# Design review: a nanobody against a bacterial thermonuclease family protein

This site on a bacterial thermonuclease family protein poses a mixed chemical problem. Aromatic and aliphatic side chains lie among numerous arginines, so a binder has to cover nonpolar surface while leaving charged groups either paired or in water.

Target sequence: MNVPVLSYLLVLGLLGACSSGASQSGEGSVIEGTAVVVDGDGVEIDGRKIRLFGIDAPETGQYCERDDGVRWRCGQYSTVELDRLAGGRRLSCEVKDVDPYDRPVAVCRAGDRDIAAEQVRGGWAVAYRRYSERYIELEDEARRARRGVWQGSFEKPWDWRRRMREN

Starting nanobody: QVQLQESGGGLVQPGGSLRLSCAASGSGLIVNLMGWYRQDPGKGRELVALISRSGNTNYAGSVKGRFTISRDNAKNTVYLEMSSLKPEDTAVYYCNALATIDNDIALVFWGQGTQVTVSS

In silico complex, binder last:
């Protein structure tokens, strides 16, 4: 099941000087429209699923743990927060990459606000350091302030997904 | 500063009813998600119910049909109407909220917990 798309493509022929990035299909393309939030790091615009660049949020079924041992469903809270930032709003998403499932991976803004940056600053997603350093400082801020998932302990979302696949 | 004020816990006989309340207060506060968790002795913590500001609800399967969550957005208050109470509903119930202050970062707040005991 894929996003068959028409590469956004070749509109380039004009400004010219920029590298046309023939080797980076989709980079620099902009997808705009009203967002539906899918989970803590994903949105949908006009039926097209977009992953937010540079972050990884707890999965919807994922729990975090407070220092006193209380477990709470932090993935659901991460989704609700992204919905506050982006749901029903017009976003402008600059595509930075395409993942192995042909989904655009993009920096999305509501107005001037980078919604992935806000998710990380609030502690509702972690910076995905293997992809980008873009949000590392915001993650450090959230961790020092013990915001969101940083108020206790949690399994990193990529580790949680790996563990779920092995069961 | 944000405070969650819980009330309504106590001792009740099986089959009885209780109503829990939790009011969130603070200057510039908008509460996006409110609800209740409970912890039984010797068991893990479980979600009881959550309600969003728009009224969307989520219930644990063990309480569906017996518990009703509601909220008053003007008072930033969540209610849990518990009916047909069973001994296994005995737990400390924790109020919980996801809220923003002055339209900034959403933060999580927890109540101190209130005991509900269902026993004859």
């Amino acid at each position: 099941m894929n996003v068959p798309v028409l590469s956004y493509l070749l509109v380039l022929g004009l400004l010219g000087a920029c590298s046309s990035g023939a080797s980076q299909s989709g980079e620099g393309s902009v997808i705009e429209g009203t967002a539906v939030v899918v989970d803590g790091d994903g949105v949908e615009i006009d039926g097209r699923k977009i992953r937010l660049f540079g972050i990884d949020a707890p999965e919807t079924g994922q729990y975090c743990e407070r220092d006193d041992g209380v477990r709470w469903r932090c993935g659901q809270y991460s989704t609700v927060e992204l919905d506050r930032l982006a749901g029903g709003r017009r976003l402008s998403c600059e595509v930075k990459d395409v993942d192995p499932y042909d989904r655009p991976v993009a920096v999305c803004r509501a107005g001037d606000r980078d919604i992935a940056a806000e998710q990380v600053r609030g502690g509702w997603a972690v910076a995905y350091r293997r992809y980008s350093e873009r949000y590392i400082e915001l993650e450090d801020e959230a961790r020092r302030a013990r915001r969101g998932v940083w108020q206790g302990s949690f399994e990193k979302p990529w580790d949680w997904r790996r563990r779920m696949r092995e069961n | 500063q944000v405070q969650l004020q819980e009330s309504g816990g106590g001792l009740v006989q099986p089959g009885g009813s209780l109503r829990l309340s939790c009011a969130a207060s603070g200057s510039g506060l908008i509460v996006n998600l409110m609800g209740w968790y409970r912890q039984d002795p010797g068991k893990g913590r479980e979600l009881v119910a959550l309600i969003s500001r728009s009224g969307n609800t989520n219930y644990a399967g063990s309480v569906k049909g017996r518990f009703t969550i509601s909220r008053d957005n003007a008072k930033n208050t969540v209610y849990l109407e518990m009916s047909s109470l069973k001994p296994e509903d005995t737990a400390v119930y924790y109020c919980n909220a996801l809220a923003t202050i002055d339209n900034d970062i959403a933060l999580v707040f927890w109540g101190q917990g209130t005991q509900v005991t269902v026993s004859s």

Every structure and every effect on binding described here is computed, not measured.

In the starting design, the binder's Leu33, Tyr37, Leu50, Asn96, Leu98 and Val108 gather around target Tyr77, which sits on a helix. Other CDR3 residues reach target Arg84, Arg121 and Arg147. All edits are to the binder, and each mutant is built on and compared with the running best, initially the starting design.

## 1. Leu98Arg

The Leu98Arg mutant is predicted to be a far worse binder than the running best. Leu98, in CDR3, rests against target Tyr77, Val80 and Trp124. The mutant yields no reliable pose, so its contacts are unknown, but burying a charge in this nonpolar patch is probably costly.

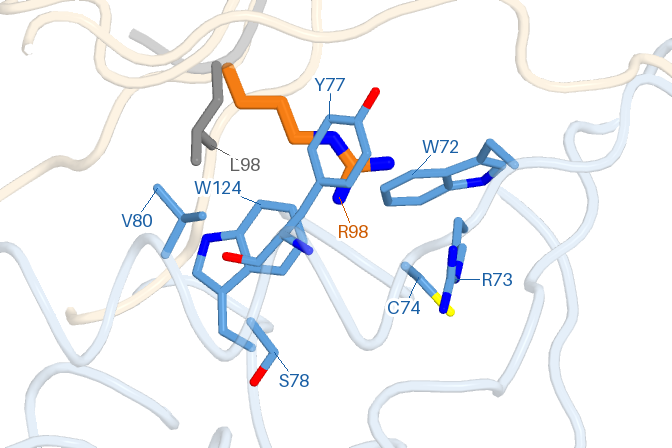
Leu98Arg laid onto the earlier design's pose near target Tyr77, Val80 and Trp124, with the old side chain gray, the new one orange and target residues blue. The close-ups each come from a single predicted structure, whose polar contacts are dashed; the text follows the consensus of the predictions, so the two can differ.

## 2. Ser52Thr

The Ser52Thr edit helps predicted binding and joins the running best. Ser52, in CDR2, has no steady target contact, whereas threonine grazes target Val80. Its added methyl may extend the nonpolar interface, but that hardly explains the gain, since other contacts disappear: the salt bridge from Asp104 to target Arg121, Leu107's packing on target Arg147, and the hydrogen bond from Trp110 to target Gln151.

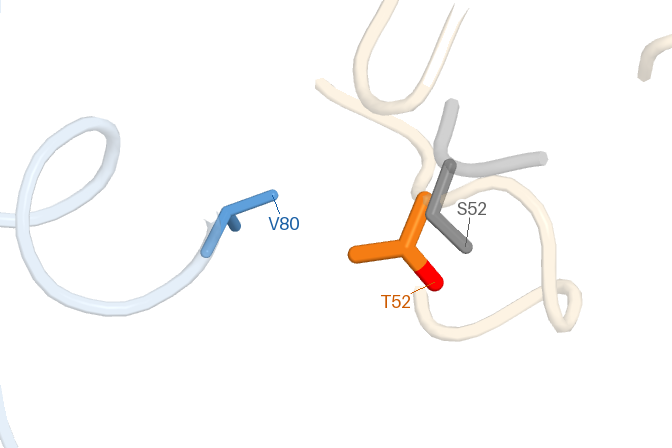
Ser52Thr beside target Val80.

## 3. Ile105Leu

With Ile105Leu, affinity is expected to stay about the same, and isoleucine is kept. This CDR3 residue lies against target Arg121, Gly122 and Arg147. Leucine gives up the glycine but keeps the arginines, suggesting that either isomer can cover their aliphatic stems.

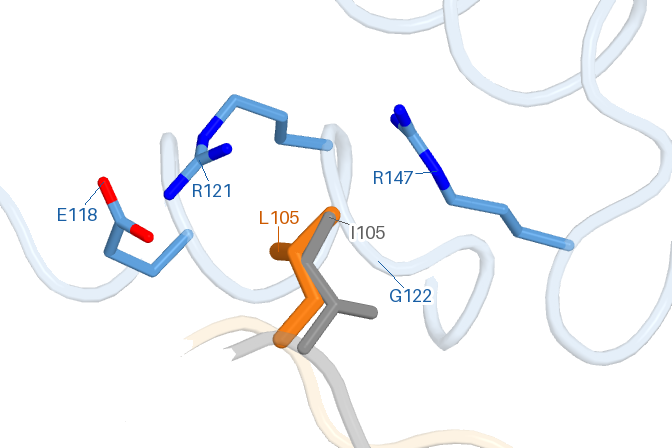
Ile105Leu with target Glu118, Arg121, Gly122 and Arg147.

## 4. Leu33Ile

Leu33Ile weakens modelled affinity and is dropped. At this CDR1 position, both side chains pack against target Tyr77 and Val80. Partners and size being unchanged, the likely difference is shape: isoleucine branches closer to the backbone and may fit the helix less well.

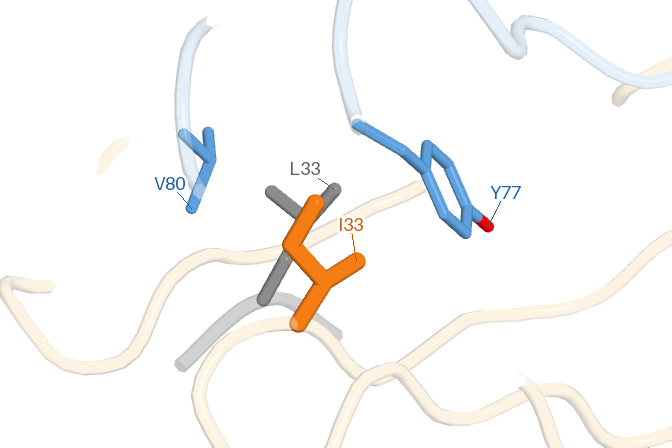
Leu33Ile with target Tyr77 and Val80.

## 5. Ile105Pro and Val108Leu

Carrying Ile105Pro and Val108Leu, the binder is predicted to be severely impaired, and neither CDR3 edit is kept. Pro105 retains target Arg121 and Gly122 but loses Arg147, which binder Leu107 now meets. Leu108 touches target Trp72, Tyr77 and Trp124, as valine does. New hydrogen bonds from binder Arg45 to the target's Gly69 backbone and from Thr100 to target Arg84 do not compensate. Proline may strain the loop, or leucine may crowd the aromatics; the effects cannot be separated.

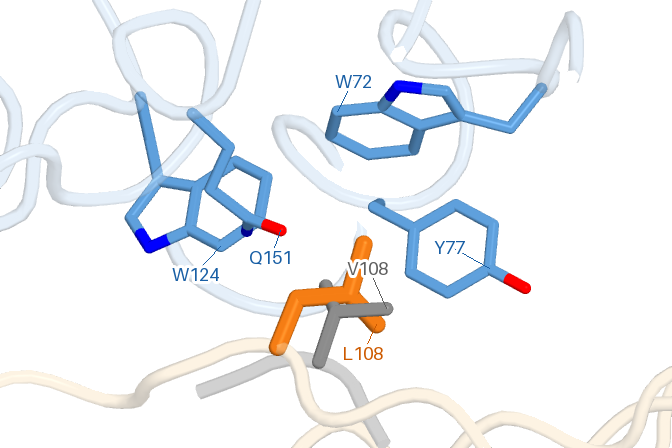
Val108Leu with target Trp72, Tyr77, Trp124 and Gln151.

## 6. Asn96Trp

The modelled interaction of the Asn96Trp mutant loses a great deal of strength against the running best. Asn96, at the base of CDR3, both packs against and hydrogen-bonds to target Tyr77. The mutant cannot be placed with confidence, plausibly because an indole is too bulky for this compact polar contact.

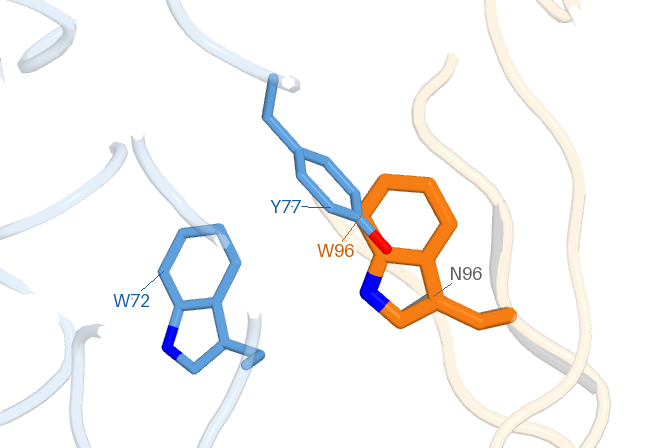
Asn96Trp laid onto the earlier design's pose, with target Trp72 and Tyr77.

## 7. Asp104Trp

The Asp104Trp mutant is computed to be about as good a binder as the running best, which stands. In CDR3, Asp104 only brushes target Arg84 and Arg121. Tryptophan instead leans on target Arg147, while binder Arg45 comes close to the like-charged target Arg66. These changes may cancel, or position 104 may simply contribute little.

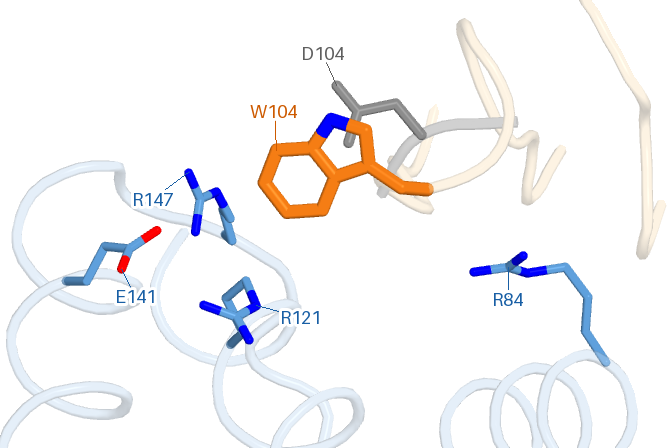
Asp104Trp with target Arg84, Arg121, Glu141 and Arg147.

## 8. Ile105Ser

The Ile105Ser edit hurts predicted binding and is discarded. Packing on target Arg121, Gly122 and Arg147 gives way to glancing contacts with target Glu81, Arg84, Glu118 and Gly122. Serine seems too small and polar to cover the surface that isoleucine or leucine does.

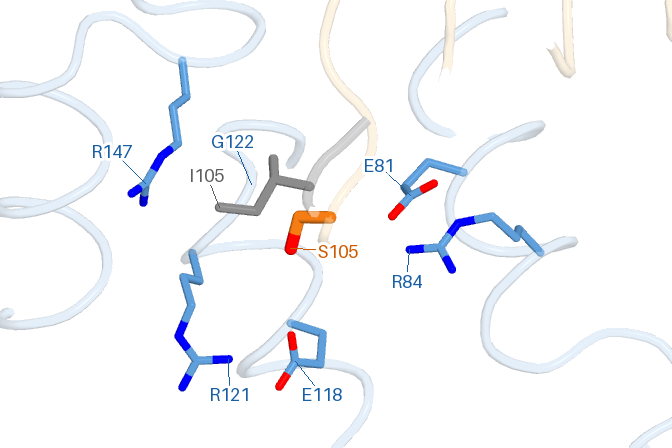
Ile105Ser with target Glu81, Arg84, Glu118, Arg121, Gly122 and Arg147.

## 9. Leu33Val

With Leu33Val, affinity is expected to fall sharply, so leucine stays. Valine still meets target Tyr77 and Val80, and binder Trp110 regains its hydrogen bond to target Gln151, so the contacts do not explain the loss. Valine shares isoleucine's early branching and has one carbon fewer, which may loosen the fit further.

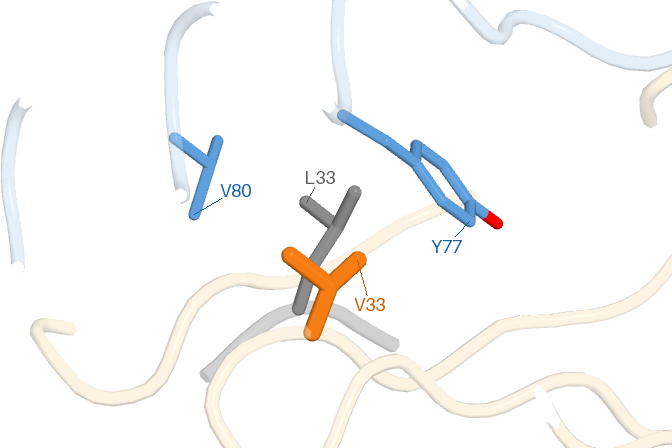
Leu33Val with target Tyr77 and Val80.

## 10. Thr100Trp

Thr100Trp weakens computed affinity and is not kept. Either CDR3 side chain rests on target Arg84. In the mutant, binder Leu107 and Trp110 recover contacts with target Arg147 and Gln151 respectively, but Leu33 loses target Val80 and Leu98 loses target Tyr77. The large ring may shift the binder, trading central packing for less valuable peripheral contacts.

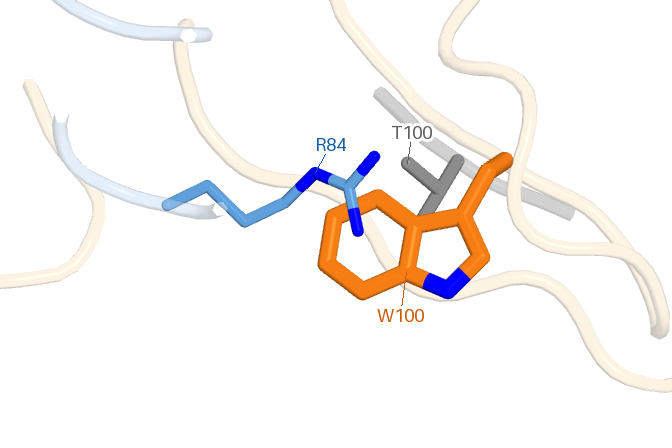
Thr100Trp beside target Arg84.

## 11. Ile105Asp

Carrying Ile105Asp, the binder is impaired in predicted binding relative to the running best. Aspartate replaces isoleucine's packing with a salt bridge to target Arg147, but also sits near the negative target Glu118. Binder Ala106 loses its backbone hydrogen bond to target Trp124. The new ion pair apparently cannot repay these costs.

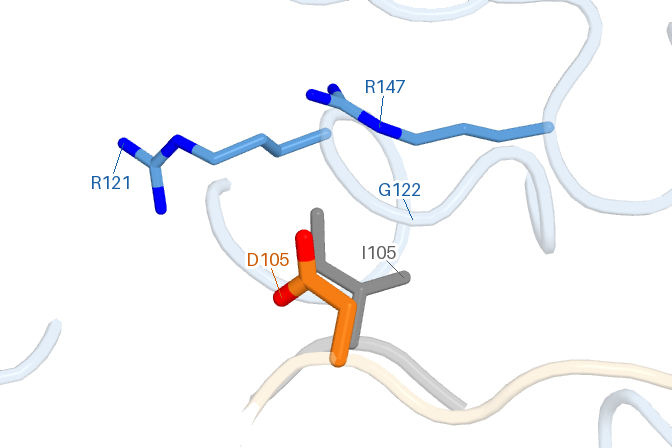
Ile105Asp with target Arg121, Gly122 and Arg147.

## 12. Asp104Ser

The modelled interaction of the Asp104Ser mutant roughly keeps the strength of the running best, and aspartate stays. Faint contact with target Arg84 persists, while that with target Arg121 goes. The negative charge here appears dispensable.

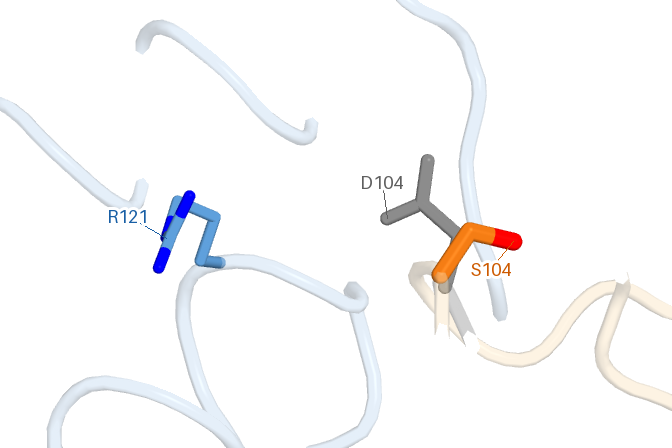
Asp104Ser beside target Arg121.

## 13. Leu98Gly and Ile105Pro

The mutant with Leu98Gly and Ile105Pro is predicted to be a far worse binder than the running best. No dependable pose emerges. Glycine removes the side chain covering target Tyr77, Val80 and Trp124, while proline constrains the loop where isoleucine meets target Arg121, Gly122 and Arg147. Proline features in both heavily weakened double mutants but is never tested alone, so its share is uncertain.

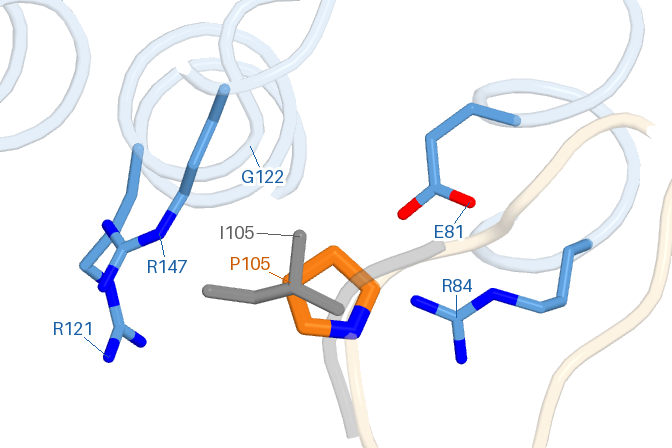
Ile105Pro with target Glu81, Arg84, Arg121, Gly122 and Arg147.

## 14. Asn58Asp

The Asn58Asp edit hurts computed binding and is dropped. Asn58, in CDR2, skims target Arg73 and Gln76; aspartate forms a salt bridge with the former and a hydrogen bond with the latter. These attractive contacts do not explain the result, though stripping water from a carboxylate may cost more than they return.

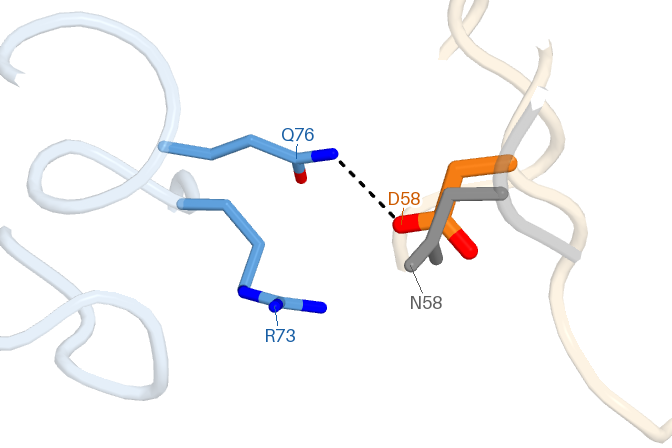
Asn58Asp with target Arg73 and Gln76.

## 15. Asn56Lys and Asp104Glu

With Asn56Lys and Asp104Glu, affinity is expected to increase, and both edits enter the running best. Position 56, in CDR2, makes no steady target contact before or after. Glu104 keeps a light touch on target Arg84 but not Arg121, and binder Ile105 stops packing on target Gly122. The contacts offer no explanation, and neither edit can be credited alone.

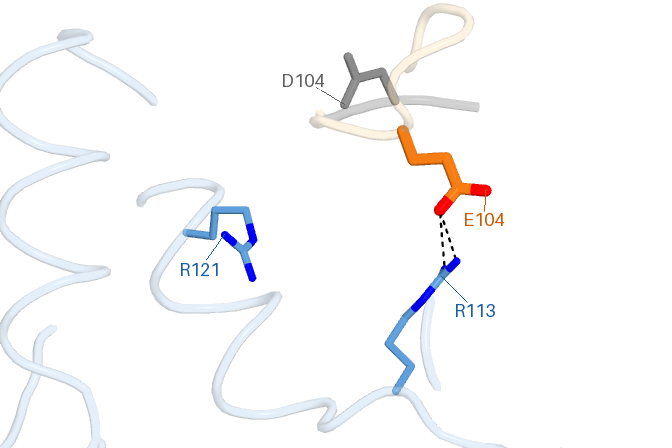
Asp104Glu with target Arg113 and Arg121.

## 16. Val108Ile

Val108Ile leaves predicted affinity essentially as is, and valine is retained. Both residues nestle against target Trp72, Tyr77 and Trp124, although binder Leu50 loses its packing on target Gln76 in the mutant. The aromatic cluster seems to tolerate an extra carbon on a beta-branched side chain without rewarding it.

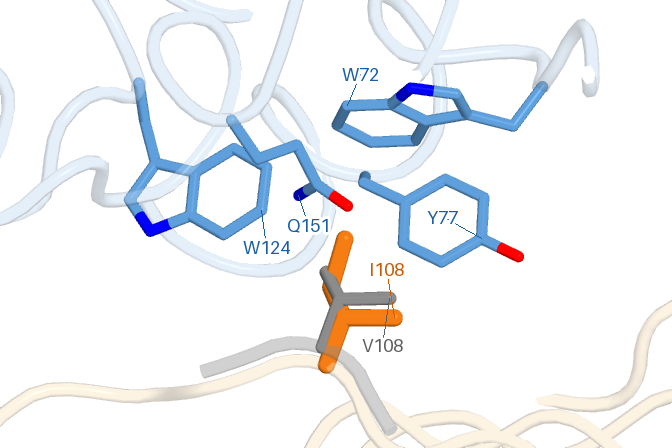
Val108Ile with target Trp72, Tyr77, Trp124 and Gln151.

## 17. Leu107Tyr

Carrying Leu107Tyr, the binder is improved in predicted binding and becomes the running best. At this CDR3 position, leucine and tyrosine alike make only marginal contact with target Arg147. An aromatic ring can pair favorably with arginine, but so slight a contact leaves the cause unresolved.

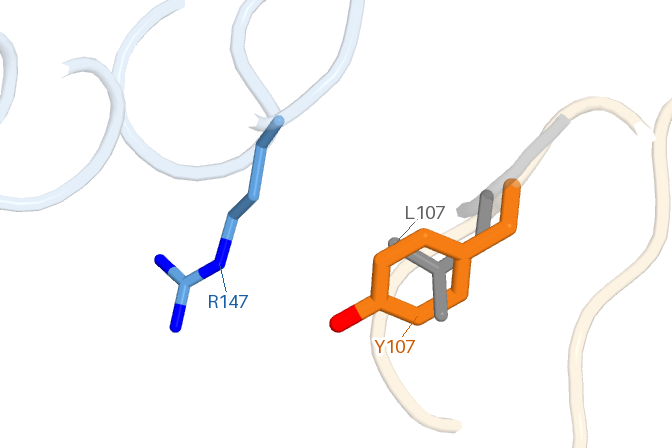
Leu107Tyr beside target Arg147.

## The best design and what the target wants

The best design overall carries Ser52Thr, Asn56Lys, Asp104Glu and Leu107Tyr. It has a confidently modelled interface and is predicted to bind far better than the start.

Final sequence: QVQLQESGGGLVQPGGSLRLSCAASGSGLIVNLMGWYRQDPGKGRELVALITRSGKTNYAGSVKGRFTISRDNAKNTVYLEMSSLKPEDTAVYYCNALATIDNEIAYVFWGQGTQVTVSS

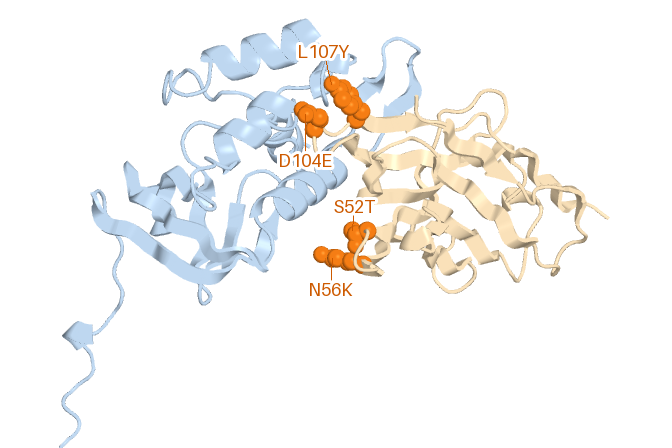
The whole final complex, with the target pale blue, the binder pale orange and side chains that differ from the start as orange spheres.

The predictions favor a closely fitted, largely nonpolar core over target Trp72, Tyr77, Val80 and Trp124. On the binder, that means leucine at 33 and 98, valine or isoleucine at 108, and a compact Asn96 hydrogen-bonded to target Tyr77. Framework Tyr37 and Trp110 also pack against this region, though neither is varied. Toward the target's arginines, binder position 105 does best with isoleucine or leucine, and 100 with threonine over tryptophan.

The predicted gains come from positions with little or no direct contact: Thr52, Tyr107, and Lys56 together with Glu104. Position 104 also accepts serine or tryptophan. The predictions argue against arginine at 98, tryptophan at 96, beta branching at 33, and serine or aspartate at 105, where proline is also suspect. They likewise caution against trusting a new salt bridge, since those from binder positions 58 and 105 both accompany weaker modelled binding.